# Redesigning a minibinder for a Sphingomonas DUF3168 protein

The target, a DUF3168 domain-containing protein from Sphingomonas, or possibly one domain of it: MILADLVEAARGAVFVAIAAGLEGLNAVALDHVPQDQPGNFVQLDDLDWSNEGGKQDPELRITIDVVTIYRGQDRAELLGIMHANERALVDAPIVADDVAITGVSLVGGSASGAGPDGLTYAGLQTFELFAEPA

The starting binder, 82 residues long: SEEEEKKLAVILRIVKLLPHLARLYGKEDNEETMAELFEVFFPPDNEDVYFYNGDDYIDYNEDRPSLEEILKAYRKYKKEKQ

Co-folded model of the target and the binder:
């Protein structure tokens, strides 16, 4: 398996986990966000990776930024969506057929104040994980 | 130092968010827009702005980055993303 395939498998597994973790919340997970996307959403940004394993036994250290956009009157809801992201990635195993993901941790996070309309808030969380072929 | 690492973490988490906000408002990804969005979304003395790194809360209001620091980090970040 080439390393690019392993990276894409890990990104896909993370996306599926985030989307499942948002079930029942007022937010959707999106891979591509149109300019006029309404409502609340969670987007995976680009990821960084390095192979910390061997050539025949790869193990990627991956860093993923997760962006949350919230529009509404209850800023605590932004934090609730961000906590759901953390629970989905850190507090439960990420299960996928073609990649083994371990060592998931939340490196840090941030939340903004209100935007110009007084209703738009953004959050960012940085996660680290390790991936190897399953 | 620990203090410098905390300040860098705040700067990076602001810089990484601003292009997403620019796209949301249909604005260009440039220094003028980054400056505008920084002042609106990350104003001084704001109780909603919130940062943490690992187990540590970062006191944004005591350690708010200057606009110059934000724009310098933005230029570096934008070059690395190319």
């Amino acid at each position: 398996m080439i390393l690019a395939d392993l990276v894409e498998a890990a990104r896909g597994a993370v996306f599926v986990a985030i989307a499942a973790g948002l079930e029942g919340l007022n937010a959707v997970a999106l891979d591509h966000v149109p300019q006029d996307q309404p409502g609340n959403f969670v987007q995976l940004d680009d990821l960084d990776w390095s192979n910390e394993g061997g050539k025949q036994d790869p193990e990627l250290r991956i860093t993923i930024d997760v962006v949350t956009i919230y529009r509404g009157q209850d800023r605590a809801e932004l934090l609730g969506i961000m906590h759901a992201n953390e629970r989905a990635l850190v507090d439960a195993p990420i299960v996928a057929d073609d990649v083994a993901i371990t060592g998931v941790s939340l490196v840090g996070g941030s939340a903004s104040g209100a935007g110009p309309d007084g209703l738009t808030y953004a959050g960012l969380q940085t996660f680290e994980l390790f991936a190897e072929p399953a | 130092s620990e203090e410098e690492e905390k300040k860098l973490a705040v700067i990076l988490r602001i810089v990484k968010l601003l292009p997403h906000l620019a796209r949301l408002y249909g604005k260009e990804d440039n220094e003028e827009t980054m400056a505008e969005l920084f002042e609106v979304f990350f104003p001084p003395d704001n109780e909603d702005v919130y940062f943490y790194n690992g187990d540590d809360y970062i006191d944004y209001n005591e350690d708010r980055p200057s606009l110059e620091e934000i724009l310098k980090a933005y230029r570096k970040y934008k070059k690395e993303k190319q």

The site centered on the target's strands. The binder's first helix lay across target Val67, Ala122 and Leu124, its second helix met the loop around Pro116, and its strand paired with the target's edge from Val107 to Ala111.

All structures and binding effects described here were computed, not measured. Each round made the binder replacements in its heading and was compared with the working design, the best version up to that point.

## Round 1: arginine 13 to glutamine, tyrosine 50 to glutamine

The pair was predicted to bind more tightly and became the working design. In the first helix, Arg13 had rested against the target's Gly108 to Ser110 and Leu124. Gln13 kept most of that contact and added hydrogen bonds to target Ser110 and Thr126, while Gln50 preserved the strand's backbone bond to target Ala111. The neutral amide probably suited those hydroxyls, though neither replacement was tested alone.

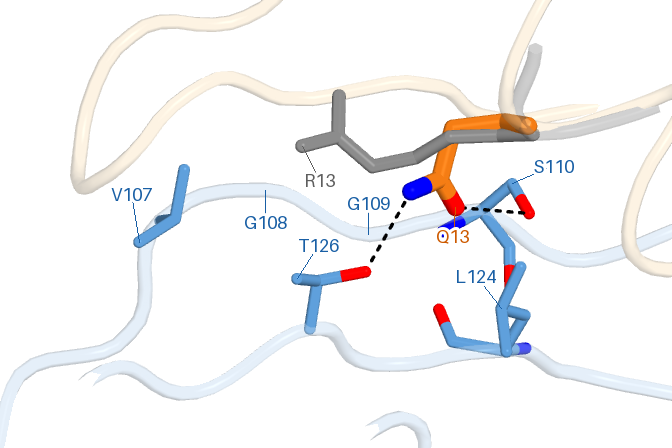
Arginine 13 to glutamine near target Ser110, Leu124 and Thr126, with the old side chain gray, the new one orange and target residues blue. Only one of the repeated predictions is pictured each time, with dashes for its possible hydrogen bonds; the text goes by what most predictions agree on, which may be fewer bonds.

## Round 2: isoleucine 11 to leucine, asparagine 53 to aspartate

Predicted affinity was essentially unchanged, and the working design stayed. Position 11, in the first helix, made no lasting target contact with either side chain. On the strand, both versions of position 53 only grazed target Val107 and Gly108.

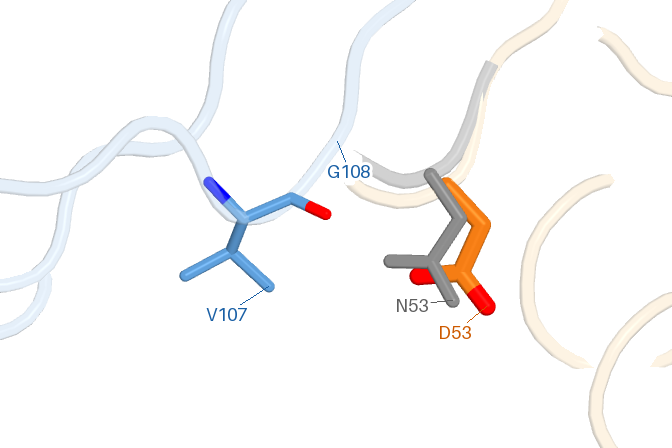
Asparagine 53 to aspartate beside target Val107 and Gly108.

## Round 3: aspartate 48 to lysine, valine 49 to asparagine

These loop replacements were predicted to destabilize the complex greatly and were dropped. Asp48 had formed a salt bridge with target Arg75. Lysine removed it and set a positive charge beside the arginine, a likely cost despite Asn49's new hydrogen bond to the backbone of target Gly113.

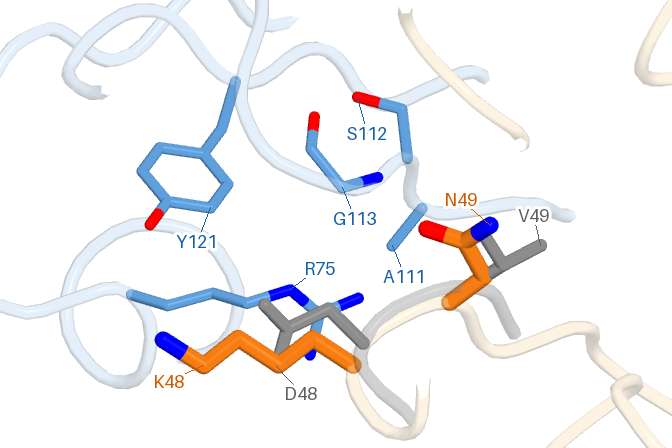
Aspartate 48 to lysine and valine 49 to asparagine, with target Arg75, Ser112 and Gly113.

## Round 4: leucine 21 to lysine, lysine 81 to arginine

Predicted affinity fell sharply, so neither was kept. Leu21, in the first helix, had sat against target Ala122. Lysine added hydrogen bonds to target Ser112 and Thr120, but the binder's Phe41 lost contact with both, suggesting that the charged chain disturbed nearby packing. In the third helix, Arg81 retained the salt bridge to target Asp46.

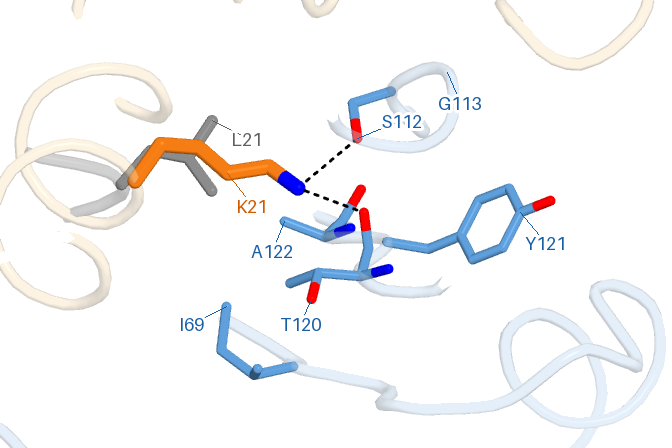
Leucine 21 to lysine among target Ser112, Thr120 and Ala122.

## Round 5: arginine 23 to glycine, lysine 81 to phenylalanine

The variant was predicted to bind about as tightly as before and was not adopted. Gly23 gave up the first helix's hydrogen bonds to target Val33 and Gln35, and Phe81 lost the salt bridge to target Asp46. Both interactions seemed dispensable here.

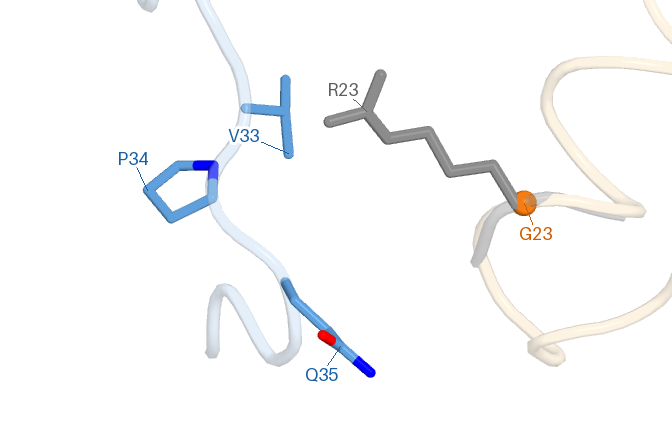
Arginine 23 to glycine near target Val33, Pro34 and Gln35.

## Round 6: glutamine 13 to tyrosine, histidine 20 to glutamate, valine 40 to methionine

Predicted affinity held level, leaving the working design in place. Tyr13 lost the bond to target Thr126 but reached Gly108. Further along the helix, Glu20 traded hydrogen bonds with target Gln43 and Asp45 for a like charge beside Asp45. In the second helix, Met40 still touched target Pro116. The contacts did not explain why the charge clash was tolerated.

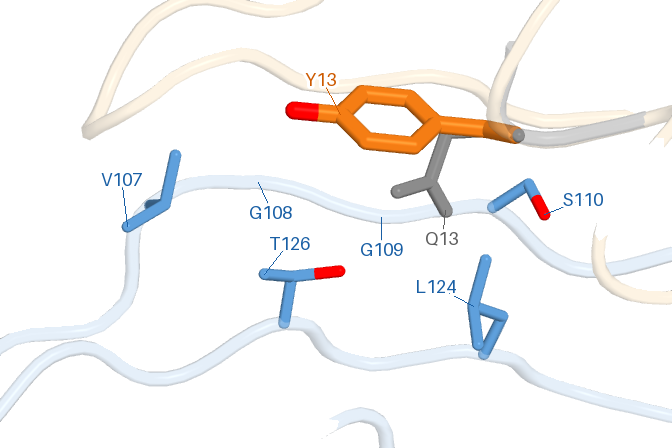
Glutamine 13 to tyrosine with target Gly108, Ser110, Leu124 and Thr126.

## Round 7: phenylalanine 51 to glutamine, tyrosine 52 to glutamine

This design was predicted to bind far more weakly and was discarded. The strand's aromatic rings had covered target Ser110, Leu106, Gly108 and Gly109. Those contacts vanished, along with position 52's backbone bond to Gly109. Gln52 instead met target Arg75, which lost its salt bridge to binder Asp48. The rings may have held the strand in position.

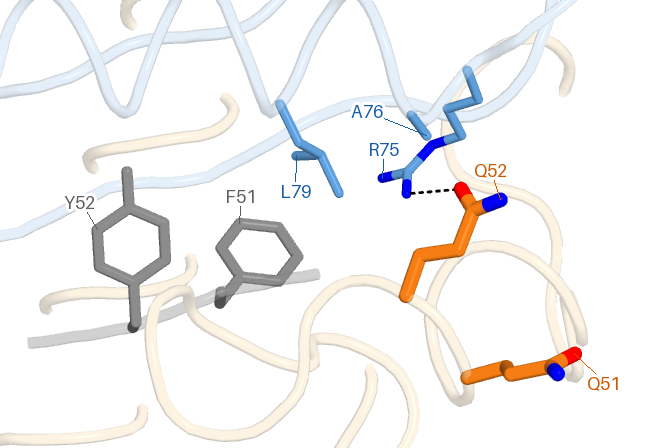
Tyrosine 52 to glutamine and phenylalanine 51 to glutamine near target Arg75 and Leu79, with the old binder overlaid on the new pose.

## Round 8: arginine 23 to asparagine, asparagine 53 to arginine

Predicted affinity rose, and both replacements were carried forward. Asn23 kept the hydrogen bond to target Val33's backbone but lost the one to Gln35. Arg53, like its predecessor, only brushed target Val107 and Gly108. Nothing in these contacts accounted for the gain.

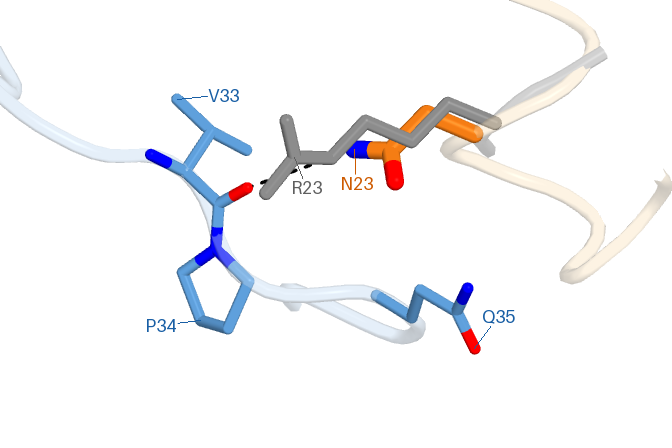
Arginine 23 to asparagine beside target Val33, Pro34 and Gln35.

## Round 9: leucine 21 to methionine, leucine 24 to alanine, glutamate 28 to proline

Together these were predicted to stabilize the complex, and they entered the working design. Met21 stayed against target Ala122, and position 28, in a loop, remained out of contact. Ala24 gave up leucine's packing with target Phe41, Ile69 and Arg71, but its backbone hydrogen-bonded to Arg71. Binder Asn23 also gained contacts with target Pro34, Gln35 and Asp36. The smaller side chain may have let the first helix settle closer to that loop.

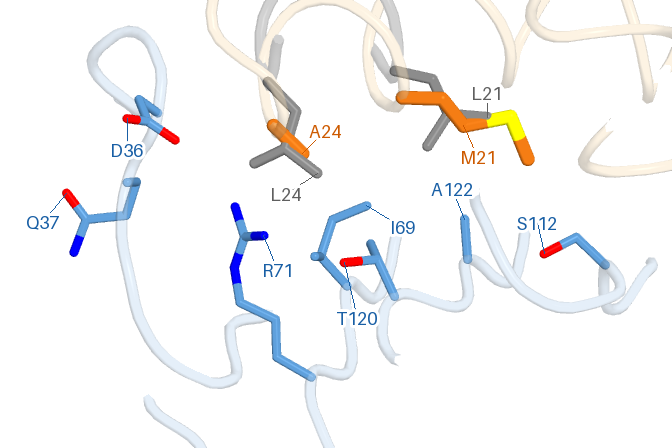
Leucine 24 to alanine and leucine 21 to methionine, with target Asp36, Ile69, Arg71 and Ala122.

## Round 10: asparagine 23 to proline, phenylalanine 41 to methionine

The pair was predicted to bind more weakly and was set aside. Proline, which cannot donate hydrogen bonds, lost Asn23's links to the target's Val33 to Asp36 loop. In the second helix, Met41 covered less than the ring had, losing target Ala114, Pro116 and Thr120. Either change could have been responsible.

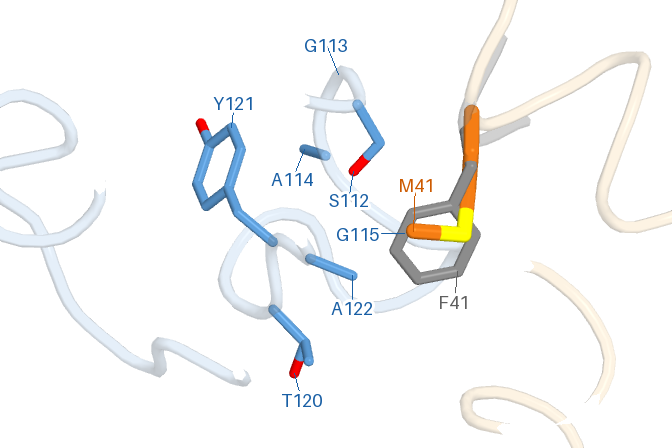
Binder phenylalanine 41 to methionine near target Ser112, Ala114, Gly115 and Thr120.

## Round 11: leucine 17 to isoleucine, valine 49 to alanine

Predicted affinity was lower, so the working design stood. In the first helix, Ile17 kept leucine's contacts with target Ala122 to Leu124 but missed Val67, perhaps because it branches closer to the backbone. Position 49 remained marginal, although neighboring Asp48 lost its salt bridge to target Arg75.

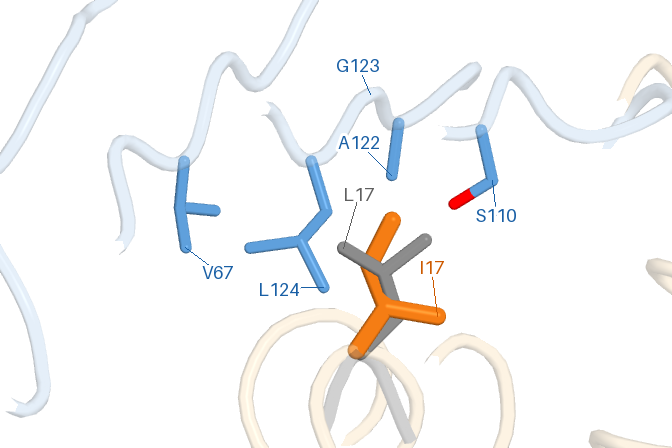
Leucine 17 to isoleucine over target Val67, Ala122 and Leu124.

## Round 12: methionine 21 to leucine, valine 40 to glutamate, glutamine 50 to tyrosine

There was no clear change in predicted affinity, and none was kept. Leu21 met target Ala122 as methionine had, while Glu40 touched Pro116 but no longer Gly115. Tyr50 added packing against target Ser110 and Ala111. Restoring the original residues at 21 and 50 hinted that neither position had driven the earlier gains.

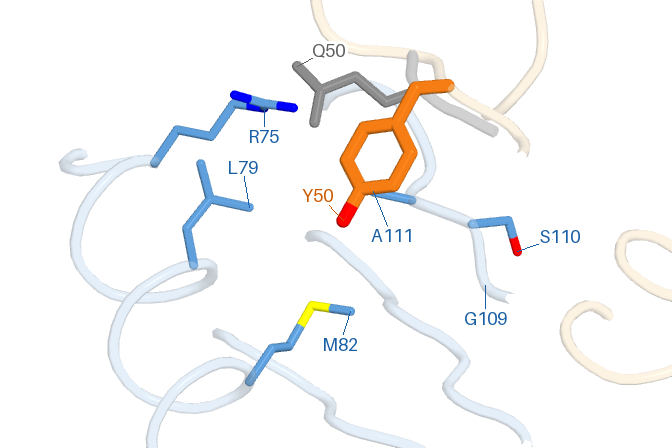
Glutamine 50 to tyrosine beside target Ser110 and Ala111.

## Round 13: alanine 24 to leucine, phenylalanine 41 to asparagine, phenylalanine 42 to arginine

This combination was predicted to destabilize the complex severely and was dropped. Leu24 returned to target Phe41 and Ile69 without the bond to Arg71. Binder Asn41 lost the ring's contacts with target Ala114 to Pro116 and Thr120, and Arg42, in the following loop, left target Ser112. Both bonded to target Gly113, apparently poor compensation for the aromatic packing.

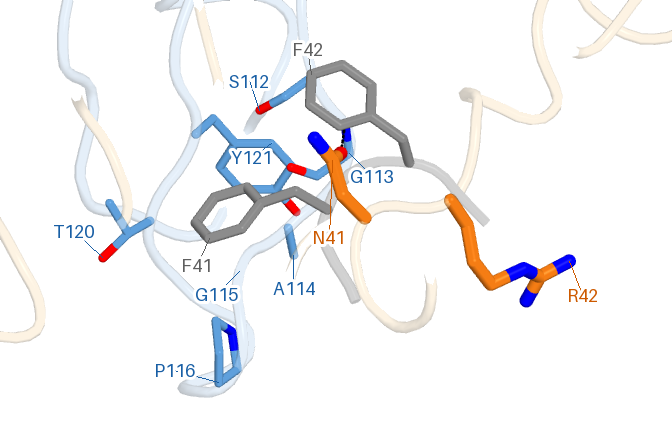
Binder phenylalanine 41 to asparagine and phenylalanine 42 to arginine along target Ser112 to Pro116.

## Round 14: histidine 20 to isoleucine, aspartate 48 to tryptophan, lysine 81 to asparagine

Predicted affinity was much lower, and the variant went no further. Ile20 reached target Ile69 but could not hydrogen-bond to Gln43 or Asp45. Trp48 lost the salt bridge to target Arg75, and Asn81 those to Asp45 and Asp46. Changes at 20 and 81 had been tolerated before, making Asp48 the likeliest costly loss.

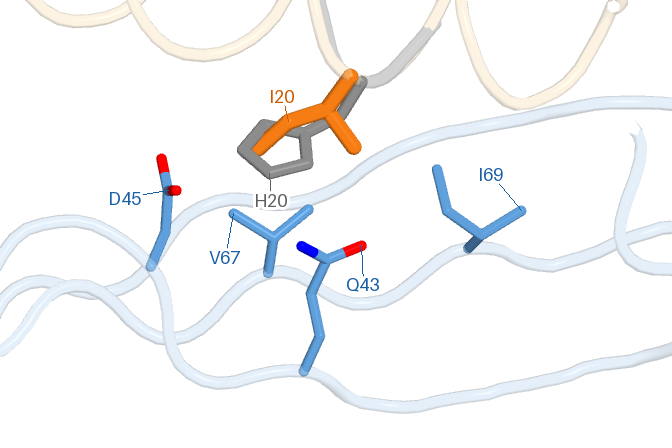
Histidine 20 to isoleucine among target Gln43, Asp45, Val67 and Ile69.

## Round 15: glutamine 13 to leucine, phenylalanine 42 to threonine, valine 49 to tryptophan

The trio was predicted to bind much more weakly and was not retained. Leu13 kept glutamine's packing without its hydrogen bonds to target Ser110. Thr42 lost target Ser112, while bulky Trp49 engaged both serines. Binder Phe41 also lost its backbone bond to target Gly113, suggesting a disturbed fit along that loop.

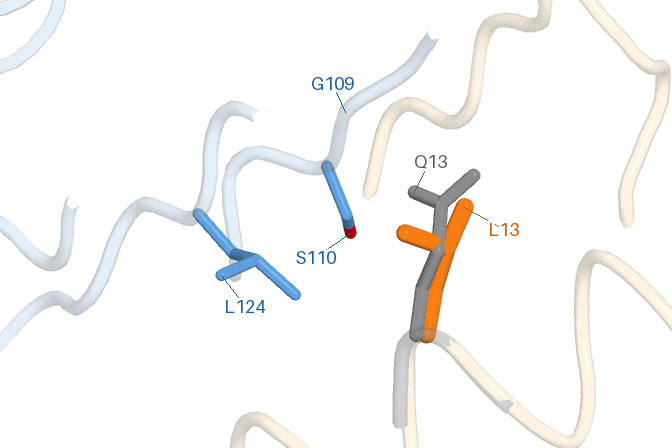
Glutamine 13 to leucine against target Gly109, Ser110 and Leu124.

## Round 16: alanine 24 to tyrosine, leucine 37 to glutamine

A large drop in predicted affinity left the working design unchanged. Tyr24 reached target Phe41, Ile69 and Thr120, but the bond to Arg71 disappeared, as did binder Asn23's contacts with target Val33 to Gln35. The ring may have propped the helix away. In the second helix, Gln37 lost leucine's nonpolar contact with target Pro116.

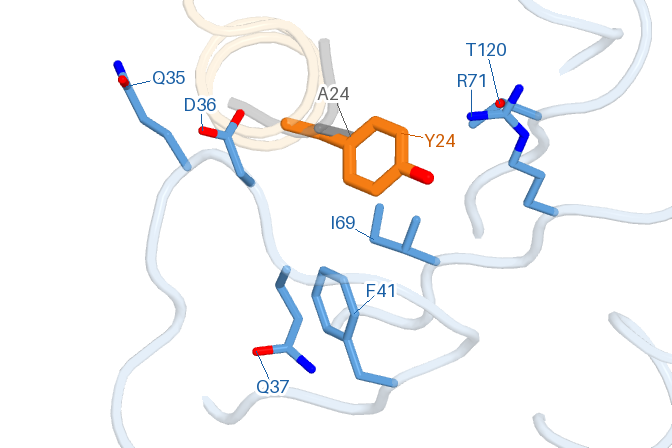
Alanine 24 to tyrosine with target Gln35, Phe41, Ile69, Arg71 and Thr120.

## Round 17: alanine 24 to proline, lysine 81 to isoleucine

These replacements were predicted to destabilize the complex substantially and were discarded. Pro24 lost the bond to target Arg71, and binder Asn23 lost its bonds to target Val33 and Pro34. Ile81 formed no salt bridges. Since phenylalanine had been tolerated at 81, proline distorting the helix seemed the likelier cause.

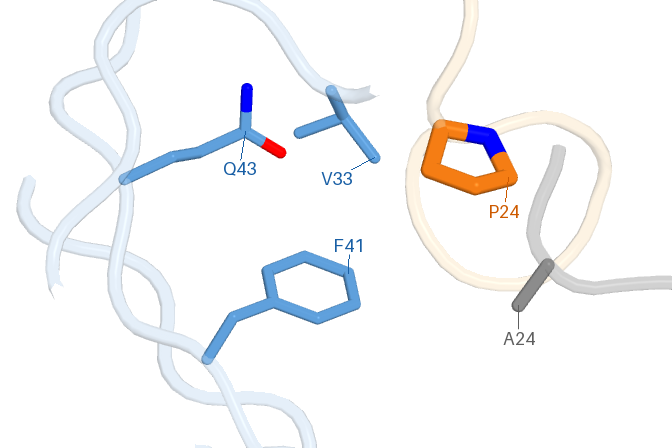
Alanine 24 to proline near target Val33, Phe41 and Gln43, with the old binder overlaid on the new pose.

## What this target wants from a binder

The best design came from round 9 and also carried the replacements from rounds 1 and 8. It was predicted to bind far more tightly than the starting binder, with a confidently modelled interface.

Its sequence: SEEEEKKLAVILQIVKLLPHMANAYGKPDNEETMAELFEVFFPPDNEDVQFYRGDDYIDYNEDRPSLEEILKAYRKYKKEKQ

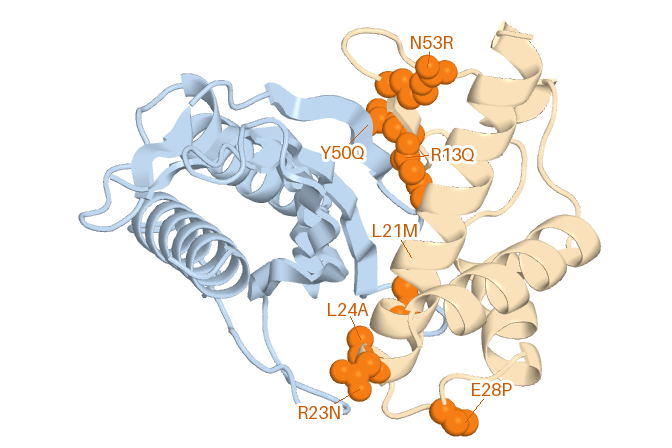
The final complex, with the target pale blue, the binder pale orange and side chains that differ from the start as orange spheres.

Because replacements came in groups, each position's role was inferred. In the binder's first helix, the predictions favored a side chain that can hydrogen-bond at 13, leucine at 17 over target Val67 and Leu124, and leucine or methionine at 21. They also favored asparagine at 23 beside a small alanine at 24, whose backbone met target Arg71.

Elsewhere, they favored aromatic rings at 41 and 42 against the target's Ser112 to Pro116 loop, aspartate at 48 opposite target Arg75, and aromatics at 51 and 52 to support strand pairing. Binder positions 11, 40, 50 and 81 appeared more forgiving.

The predictions argued against lysine at 21, bulk at 24, proline at 23 or 24, losing the negative charge at 48, and exchanging the interface's aromatic rings for polar side chains, even when those made new hydrogen bonds.